# Walking a nanobody across a lipoyl-binding domain

The target is a lipoyl-binding domain-containing protein from asterids, a large group of flowering plants; the sequence used here may be one domain of it. Domains of this family are small, β-rich folds, many of which carry a cofactor on a lysine. The binder is a nanobody, a single antibody domain that reaches its target mainly through three loops, CDR1, CDR2 and CDR3. Numbering runs sequentially along each chain as shown.

Target sequence: MDEGLVLIQSPRVGYFRRSRTIKGKRAPPSCKEKQIVKEGQVLCYIEQLGGELPIESDVSGEVIKILLEDGDPVGYGDAVIAILPSFPGIKKLQ

Starting binder sequence: QVQLVESGGGLVQAGGSLRLSCAVSGRIDSIDLSGWFRQAPGKEREFVATIDNSDGSTLYADSVKGRFTISRDTAKNMVFLQMNSLKIEDTALYYCAVFILTRDPSGRKRGVEIYWGQGTQVTVSS

Predicted complex (target, then binder):
């Protein structure tokens, strides 16, 4: 069931965006499925009618699934991206 | 159905302050996001500020950070924009707006309703 995935949740209400807008044009997606990302790396944006809030990864790991499509409405707490964290292996306790 | 009425605009000297108000009425129990926007003559409408109903978090355009403050009075269904240190380039027609998500506990994607006010003019003179 839970495979140790971390769900990146939207902290805001708005629209899910794969990228930001630069000089009126949509930039390439900030991340892709299967990509290795680092904690703090910008993954996507929440757009509030022109205001763009970057959403950063909570952990380092692999992007397993992008759960929404560009332009989808998103509410507070909605999961947007699933990450498989890069954890050190669990060591046998001494 | 939601109605929005802005007030508080006017003529003010550069460096001055104004407080805009937006009275929100109708089916208001479902408002998820409130915001202020502006349009100057010959320019596209631009984002100014938003406030998220769930936790009170705010977002501001870079051009107004540190000078403008958005706030809400939830009991009175009012949204405010406190504008300090006004500049000539702040001259514009200011609109409030509300953003309502259709809540779907088991549904696929949320729907959106957006309502706009008619605007209130702010004119900043030297």
């Amino acid at each position: 069931m839970d495979e140790g995935l971390v769900l990146i949740q939207s902290p805001r209400v708005g629209y899910f965006r794969r990228s930001r807008t630069i000089k009126g044009k949509r930039a390439p997606p900030s991340c892709k499925e299967k990509q290795i990302v680092k904690e703090g790396q910008v993954l996507c944006y929440i757009e509030q009618l022109g205001g763009e809030l970057p959403i950063e990864s909570d952990v380092s790991g692999e992007v397993i699934k992008i759960l929404l499509e560009d332009g989808d409405p998103v509410g507070y707490g909605d999961a947007v991206i699933a990450i498989l964290p890069s954890f050190p292996g669990i060591k046998k306790l001494q | 159905q939601v109605q929005l009425v802005e007030s508080g605009g006017g003529l003010v000297q550069a460096g001055g302050s104004l407080r805009l108000s937006c009275a929100v009425s109708g089916r208001i129990d479902s408002i998820d996001l409130s915001g202020w926007f502006r349009q100057a003559p010959g320019k596209e409408r631009e984002f100014v500020a938003t406030i998220d109903n769930s936790d009170g978090s705010t977002l501001y355009a870079d051009s107004v950070k540190g000078r403008f403050t958005i706030s809400r009075d939830t009991a009175k269904n009012m949204v405010f924009l406190q504008m300090n240190s006004l500049k000539i380039e702040d001259t514009a027609l200011y609109y409030c707006a509300v953003f309502i998500l259709t809540r779907d506990p088991s549904g696929r994607k949320r729907g959106v309703e957006i309502y706009w006010g008619q605007g209130t003019q702010v004119t900043v003179s030297s």

Every structure here is modelled, and every ranking comes from a computed judgement of the interface, not from a binding experiment.

The site on the target combines strand residues (G14, Y15, Q48, G51, P73, V74) with loop residues (R12, V13, L49, G50, G75, D78). Much of it is nonpolar or glycine, with charge at R12 and D78. In the starting model, binder residues L33, L59, F99, L101, V112 and I114 cover the nonpolar parts. Binder T50 hydrogen-bonds to target Q48, the side chain of binder D52 hydrogen-bonds to the backbone of target V13, and binder R110 forms a salt bridge with target D78. This starting design is the first current lead.

## L59->F

The first variant carries one CDR2 mutation, L59->F, and ranks far lower than the current lead, which stays in place. In the lead, binder L59 rests against target Q48 and G51. The model finds no reliable placement for F59. Phenylalanine is bulkier than leucine, so the ring may not fit the space that leucine fills.

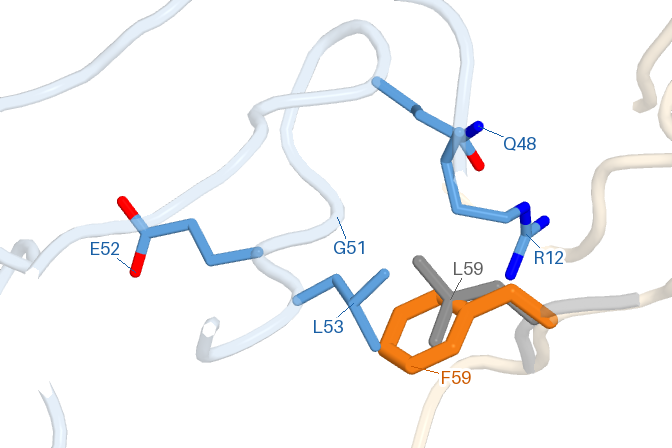
L59->F laid onto the earlier design's pose, with the old side chain gray, the new one orange and target residues R12, Q48, G51, E52 and L53 blue. Throughout, dashed lines are the polar contacts of just the one model drawn; the text goes by what most predictions agree on, which may be fewer bonds.

## D32->E with D55->S

This variant joins D32->E in CDR1 to D55->S in CDR2, and it comes out behind in the prediction. The lead is kept. Binder D32 sits against target V13, while D55 only grazes target Y76; neither replacement is placed with confidence. Glutamate keeps the negative charge on a longer side chain, whereas serine gives it up. The loss of charge at 55 may contribute, but the pair cannot show which mutation matters.

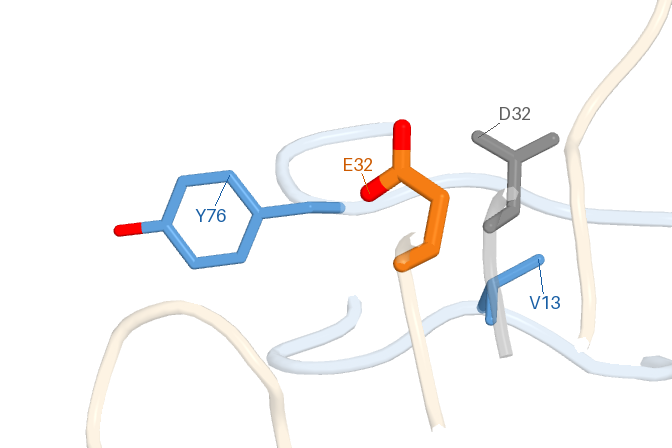
D32->E in close-up, with target residues V13 and Y76.

## L59->Y with I114->A

Here L59->Y in CDR2 is paired with I114->A in CDR3. The variant falls far behind, and the lead does not change. Binder L59 covers target Q48 and G51, and I114 covers target L49, but the new side chains have no trustworthy modelled positions. Tyrosine adds bulk and a polar group, while alanine removes nonpolar surface; either could hurt, and the result does not separate them.

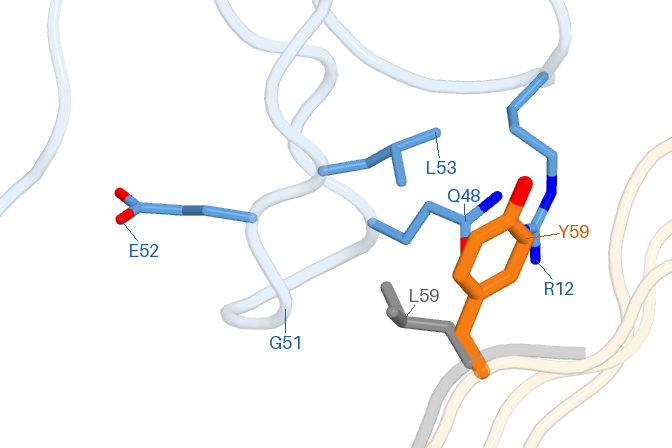
L59->Y laid onto the earlier design's pose, with target residues R12, Q48, G51, E52 and L53.

## S54->D with K109->R

With S54->D in CDR2 and K109->R in CDR3, the variant ranks lower, so the lead is again retained. Both original residues sit at the margin: binder S54 is near target Y76, and K109 is near target D72. K109->R preserves positive charge, but S54->D adds a negative one, and Y76 offers no opposite charge to repay it. That is a possible reason only, since the new contacts are not confidently modelled.

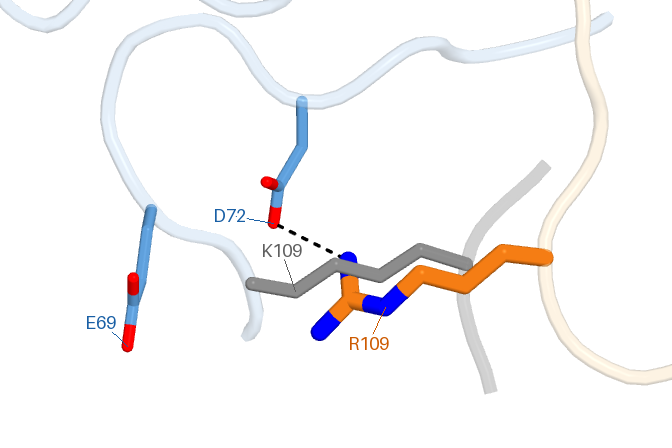
K109->R in close-up, with target residues E69 and D72.

## D32->Y with L59->I

D32->Y in CDR1 and L59->I in CDR2 together rank far lower than the current lead, which remains the design to build on. The first replaces a small acid beside target V13 with a large aromatic. The second keeps a nonpolar side chain of similar size near target Q48 and G51 but changes its shape. Neither has a dependable position in the model, so the blame cannot be divided.

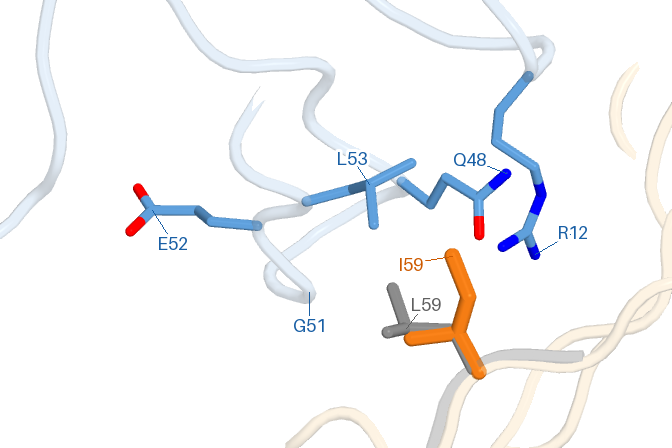
L59->I laid onto the earlier design's pose, with target residues R12, Q48, G51, E52 and L53.

## D52->P

A single CDR2 mutation, D52->P, comes out ahead in the prediction and becomes the current lead. It gives up the hydrogen bond from the D52 side chain to the backbone of target V13, and P52 makes only slight contact with target R12. Around it, binder L33 now reaches V13, L59 reaches L53, and the backbone of S57 hydrogen-bonds to R12. In exchange, S57 loses its packing against R12, and F99 loses V13 and G14. The gain may come from these neighbouring changes rather than from proline's own contact.

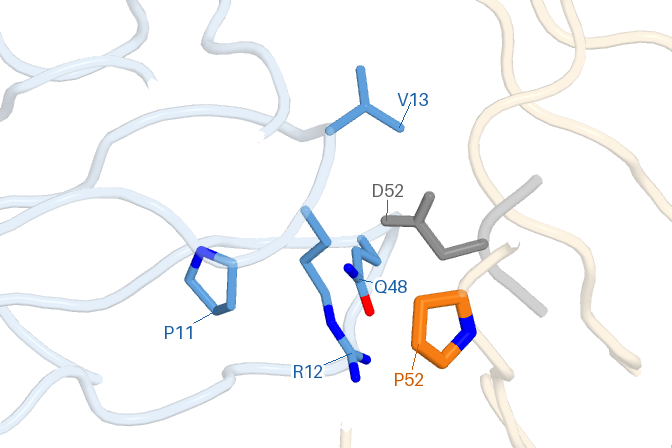
D52->P in close-up, with target residues P11, R12, V13 and Q48.

## F99->Y

Changing one CDR3 residue, F99->Y, sends the variant far down the ranking; the D52->P design stays in the lead. Binder F99 lies against target Q48 and L49, and the model cannot place Y99 there confidently. The two side chains are both aromatic and differ by a hydroxyl group, so the added polarity may be poorly suited to this contact.

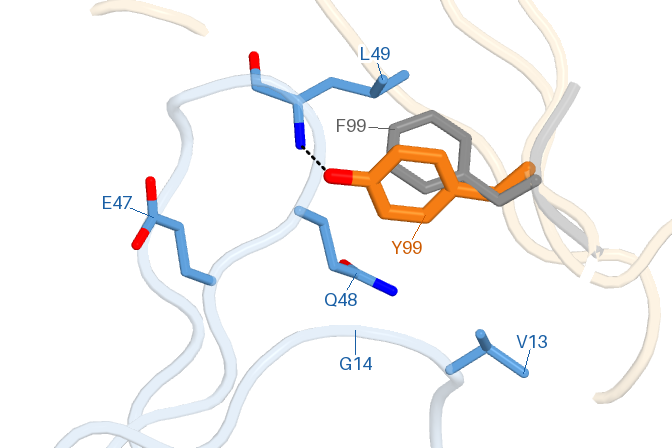
F99->Y in close-up, with target residues V13, G14, E47, Q48 and L49.

## F99->Y with L101->Y

Two CDR3 mutations, F99->Y and L101->Y, also leave the variant far behind, and the lead holds. Binder F99 covers target Q48 and L49, while L101 covers target V13. Neither tyrosine has a reliable modelled contact. The F99->Y result above is enough to account for a large drop, so this variant says little about position 101.

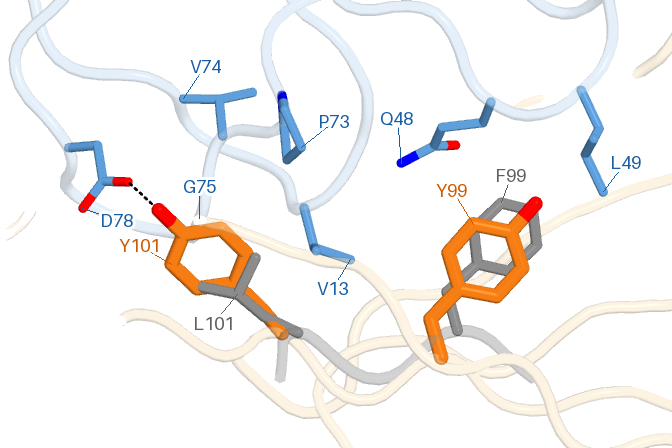
F99->Y and L101->Y in close-up, with target residues V13, Q48, L49, P73, V74, G75 and D78.

## L33->F with L59->W

L33->F in CDR1 and L59->W in CDR2 produce a far lower rank, with no change of lead. Binder L33 spans target V13 and Q48, and L59 meets target G51 and L53. Both mutations put a larger aromatic where leucine sat, and neither new residue settles into a confident position. Crowding is a plausible cause, though its source could be either site.

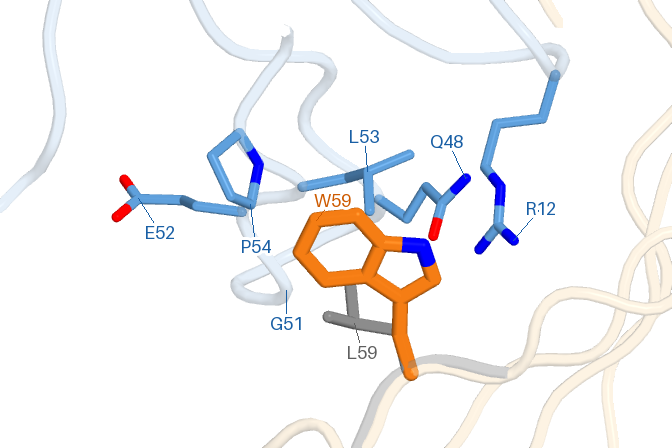
L59->W laid onto the earlier design's pose, with target residues R12, Q48, G51, E52, L53 and P54.

## R110->H with I114->L

The CDR3 mutations R110->H and I114->L together rank far lower, and the lead is unchanged. Binder R110 forms a salt bridge with target D78, and I114 packs against target L49. Histidine is shorter than arginine and less reliably charged, so a weakened charge pairing is a reasonable suspicion. I114->L changes shape more than size, but its share remains unknown.

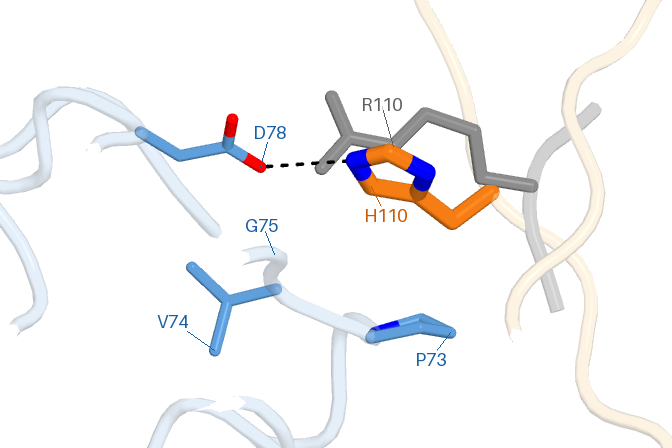
R110->H in close-up, with target residues P73, V74, G75 and D78.

## D32->E with V112->I

D32->E in CDR1, now paired with V112->I in CDR3, ranks higher and is carried forward as the current lead. Binder E32 keeps D32's contact with target V13. V112 touched only target Y15; I112 covers V13, G14, Y15 and P73. Isoleucine's extra nonpolar bulk may help, but the two mutations arrive together, so the improvement belongs to the pair.

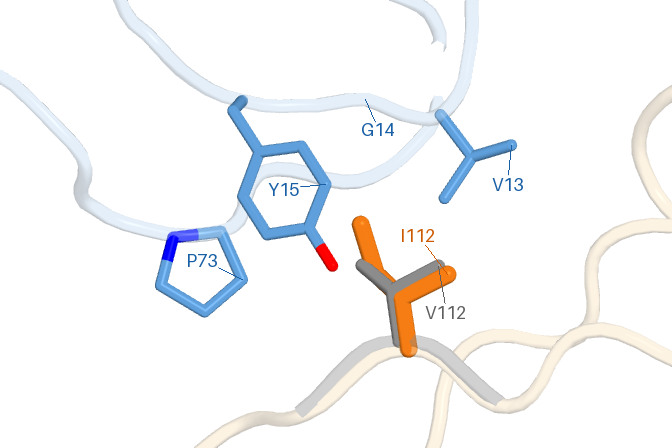
V112->I in close-up, with target residues V13, G14, Y15 and P73.

## L59->F with F99->Y

L59->F in CDR2 returns, this time with F99->Y in CDR3, and the variant ranks far below the new lead, which stands. Binder L59 now touches target G51, E52 and L53, while F99 still covers Q48 and L49. No convincing placement emerges for either replacement. Added bulk at 59 and added polarity at 99 both remain possible causes, in keeping with the single-mutation variants.

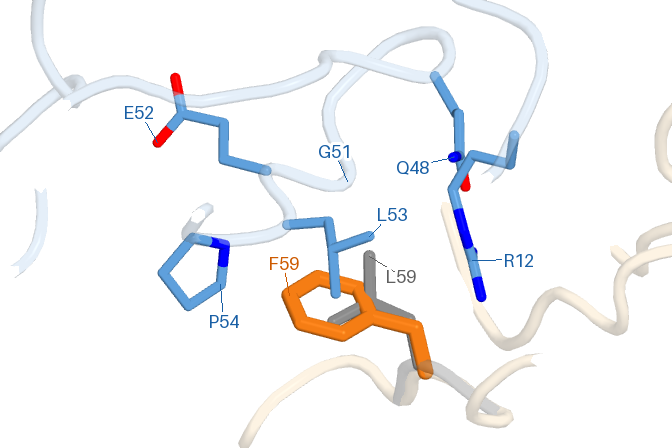
L59->F laid onto the earlier design's pose, with target residues R12, Q48, G51, E52, L53 and P54.

## L101->Y

On its own, the CDR3 mutation L101->Y drops far behind the current lead, which is kept. Binder L101 packs against target V13, and the model gives Y101 no dependable contact in its place. Tyrosine is larger and more polar than leucine, which may make it hard to accommodate in this loop as it stands.

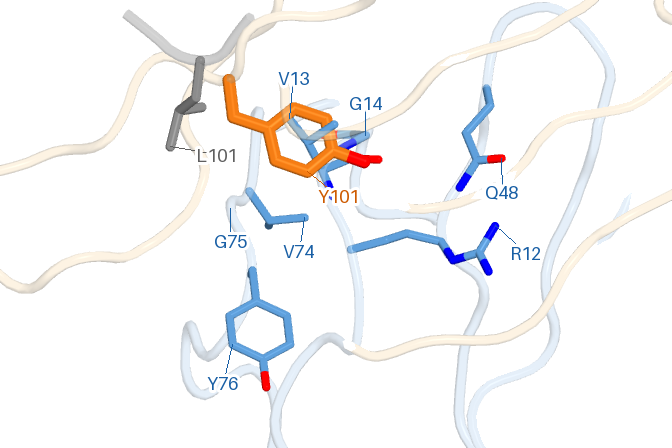
L101->Y laid onto the earlier design's pose, with target residues R12, V13, G14, Q48, V74, G75 and Y76.

## L101->Y with G111->T

Adding G111->T to L101->Y, both in CDR3, gives a variant that ranks higher and becomes the current lead. Binder Y101 now packs against target V13, P73, V74 and G75 and hydrogen-bonds to D78. Elsewhere, binder R103 gains a salt bridge with D78, and S57 gains a second hydrogen bond to R12. Tyrosine can combine aromatic packing with a polar contact, which may suit this mixed surface. Yet L101->Y fails without G111->T, and T111 touches P73 no more than G111 did, so the contacts do not show why the partner matters.

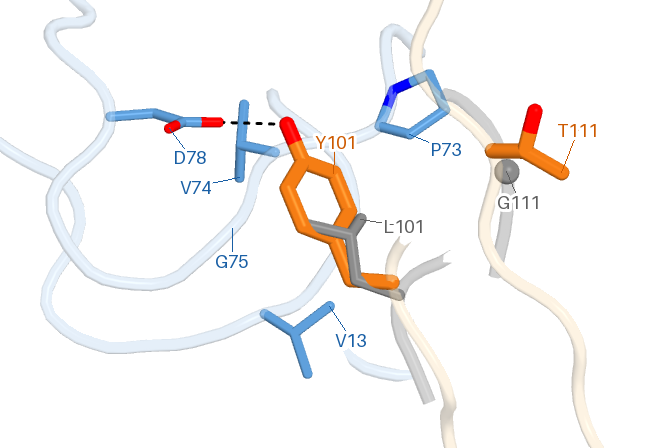
L101->Y and G111->T in close-up, with target residues V13, P73, V74, G75 and D78.

## I112->V

Returning CDR3 position 112 to valine, I112->V, puts the variant behind the current lead, so isoleucine stays. Binder V112 still meets target V13, Y15 and P73 but loses G14, and S57 loses its newer hydrogen bond to R12. Valine's smaller nonpolar side chain probably covers this patch less fully.

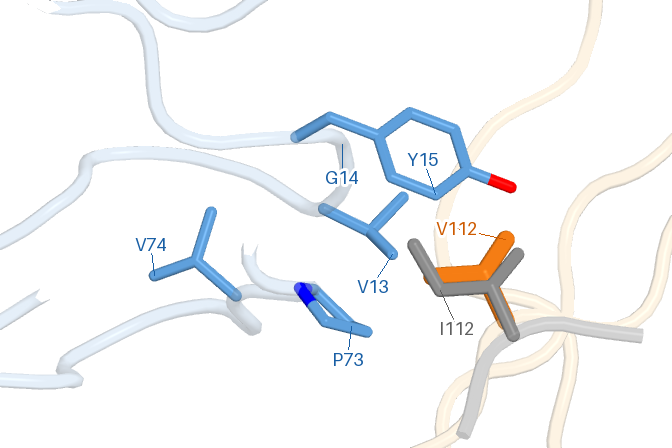
I112->V in close-up, with target residues V13, G14, Y15, P73 and V74.

## I28->T

I28->T, in CDR1, ranks about the same as the current lead and is not carried forward. Neither side chain has a steady contact with the target, which fits the lack of effect. The same S57 hydrogen bond to target R12 disappears here too, suggesting that its loss alone need not cost much in the prediction.

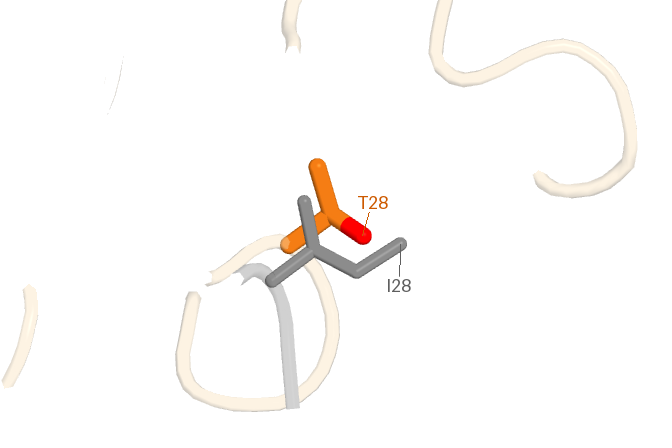
I28->T in close-up, with no target residue near enough to be drawn.

## L33->W

The CDR1 mutation L33->W ranks far lower, leaving the lead as it was. Yet binder W33 keeps L33's contacts with target V13 and Q48 and adds R12. The contacts therefore do not explain the fall. Tryptophan's much greater bulk may carry a cost that a list of neighbours does not reveal.

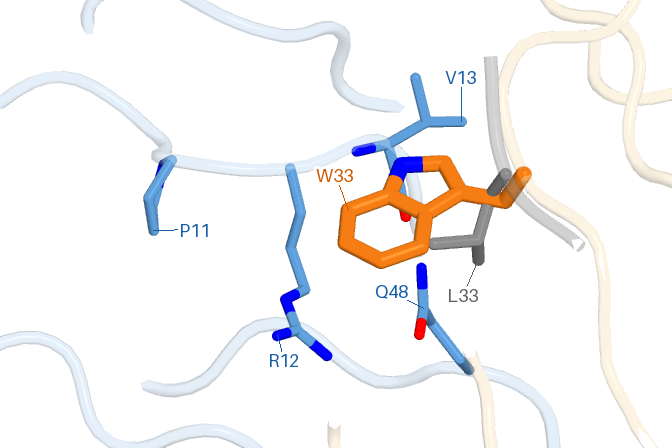
L33->W in close-up, with target residues P11, R12, V13 and Q48.

## L59->G

Stripping CDR2 position 59 down to glycine, L59->G, leaves the variant far behind, and the current lead is retained. Binder L59 packs against target G51 and L53; G59 only brushes R12, and the S57 hydrogen bond to R12 is lost as well. With no side chain to cover the nonpolar surface, glycine probably leaves a gap.

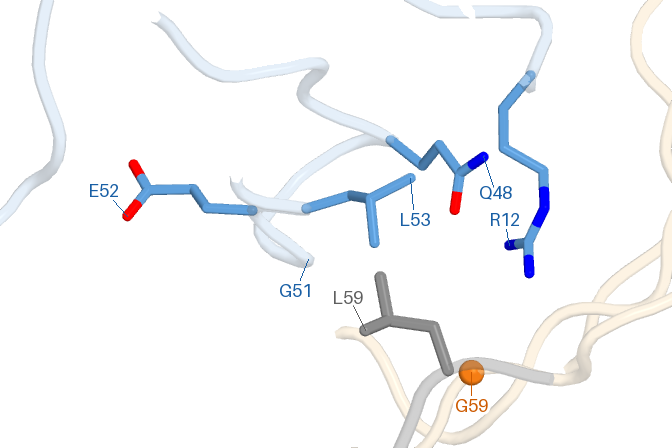
L59->G in close-up, with target residues R12, Q48, G51, E52 and L53.

## The final design

The best design overall is the one that gained L101->Y with G111->T. It also carries D52->P, D32->E and V112->I, and it ranks far higher than the start. Confidence in its modelled interface is moderate.

Final binder sequence: QVQLVESGGGLVQAGGSLRLSCAVSGRIDSIELSGWFRQAPGKEREFVATIPNSDGSTLYADSVKGRFTISRDTAKNMVFLQMNSLKIEDTALYYCAVFIYTRDPSGRKRTIEIYWGQGTQVTVSS

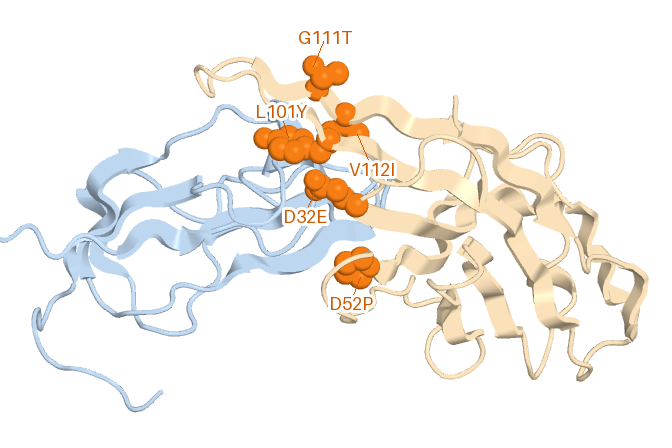
The whole final complex, with the target pale blue, the binder pale orange and the side chains that differ from the start shown as orange spheres.

## What this target wants from a binder

The predictions favor a close-fitting nonpolar core with charged and polar contacts around it. At binder position 59, facing target G51 and L53, they favor leucine: phenylalanine and glycine each fail alone, while tyrosine, tryptophan and isoleucine fail only in combinations that blur their individual effects. At 33, leucine suits target V13 and Q48. Tryptophan is strongly disfavored despite keeping those contacts, so more contact is not automatically better.

At 99, phenylalanine is favored over tyrosine beside target L49. At 112, isoleucine is favored over valine across target V13, G14, Y15 and P73. Binder I114 also covers L49, but its replacements were never tried alone, so its importance is less certain.

Target D78 invites positive charge and hydrogen bonding. In the final model, binder R103 and R110 pair with it, and Y101 adds a hydrogen bond. Keeping R110 is sensible, though its replacement was tested only alongside another mutation. Tyrosine at 101 is favored only together with threonine at 111; the two are best treated as a unit.

Proline at 52 is favored over aspartate, even at the price of a hydrogen bond. Glutamate at 32 is compatible with the best design, but its own contribution is unresolved. The main things to avoid are extra bulk at 33 or 59, an empty position 59, and a hydroxyl added to the ring at 99.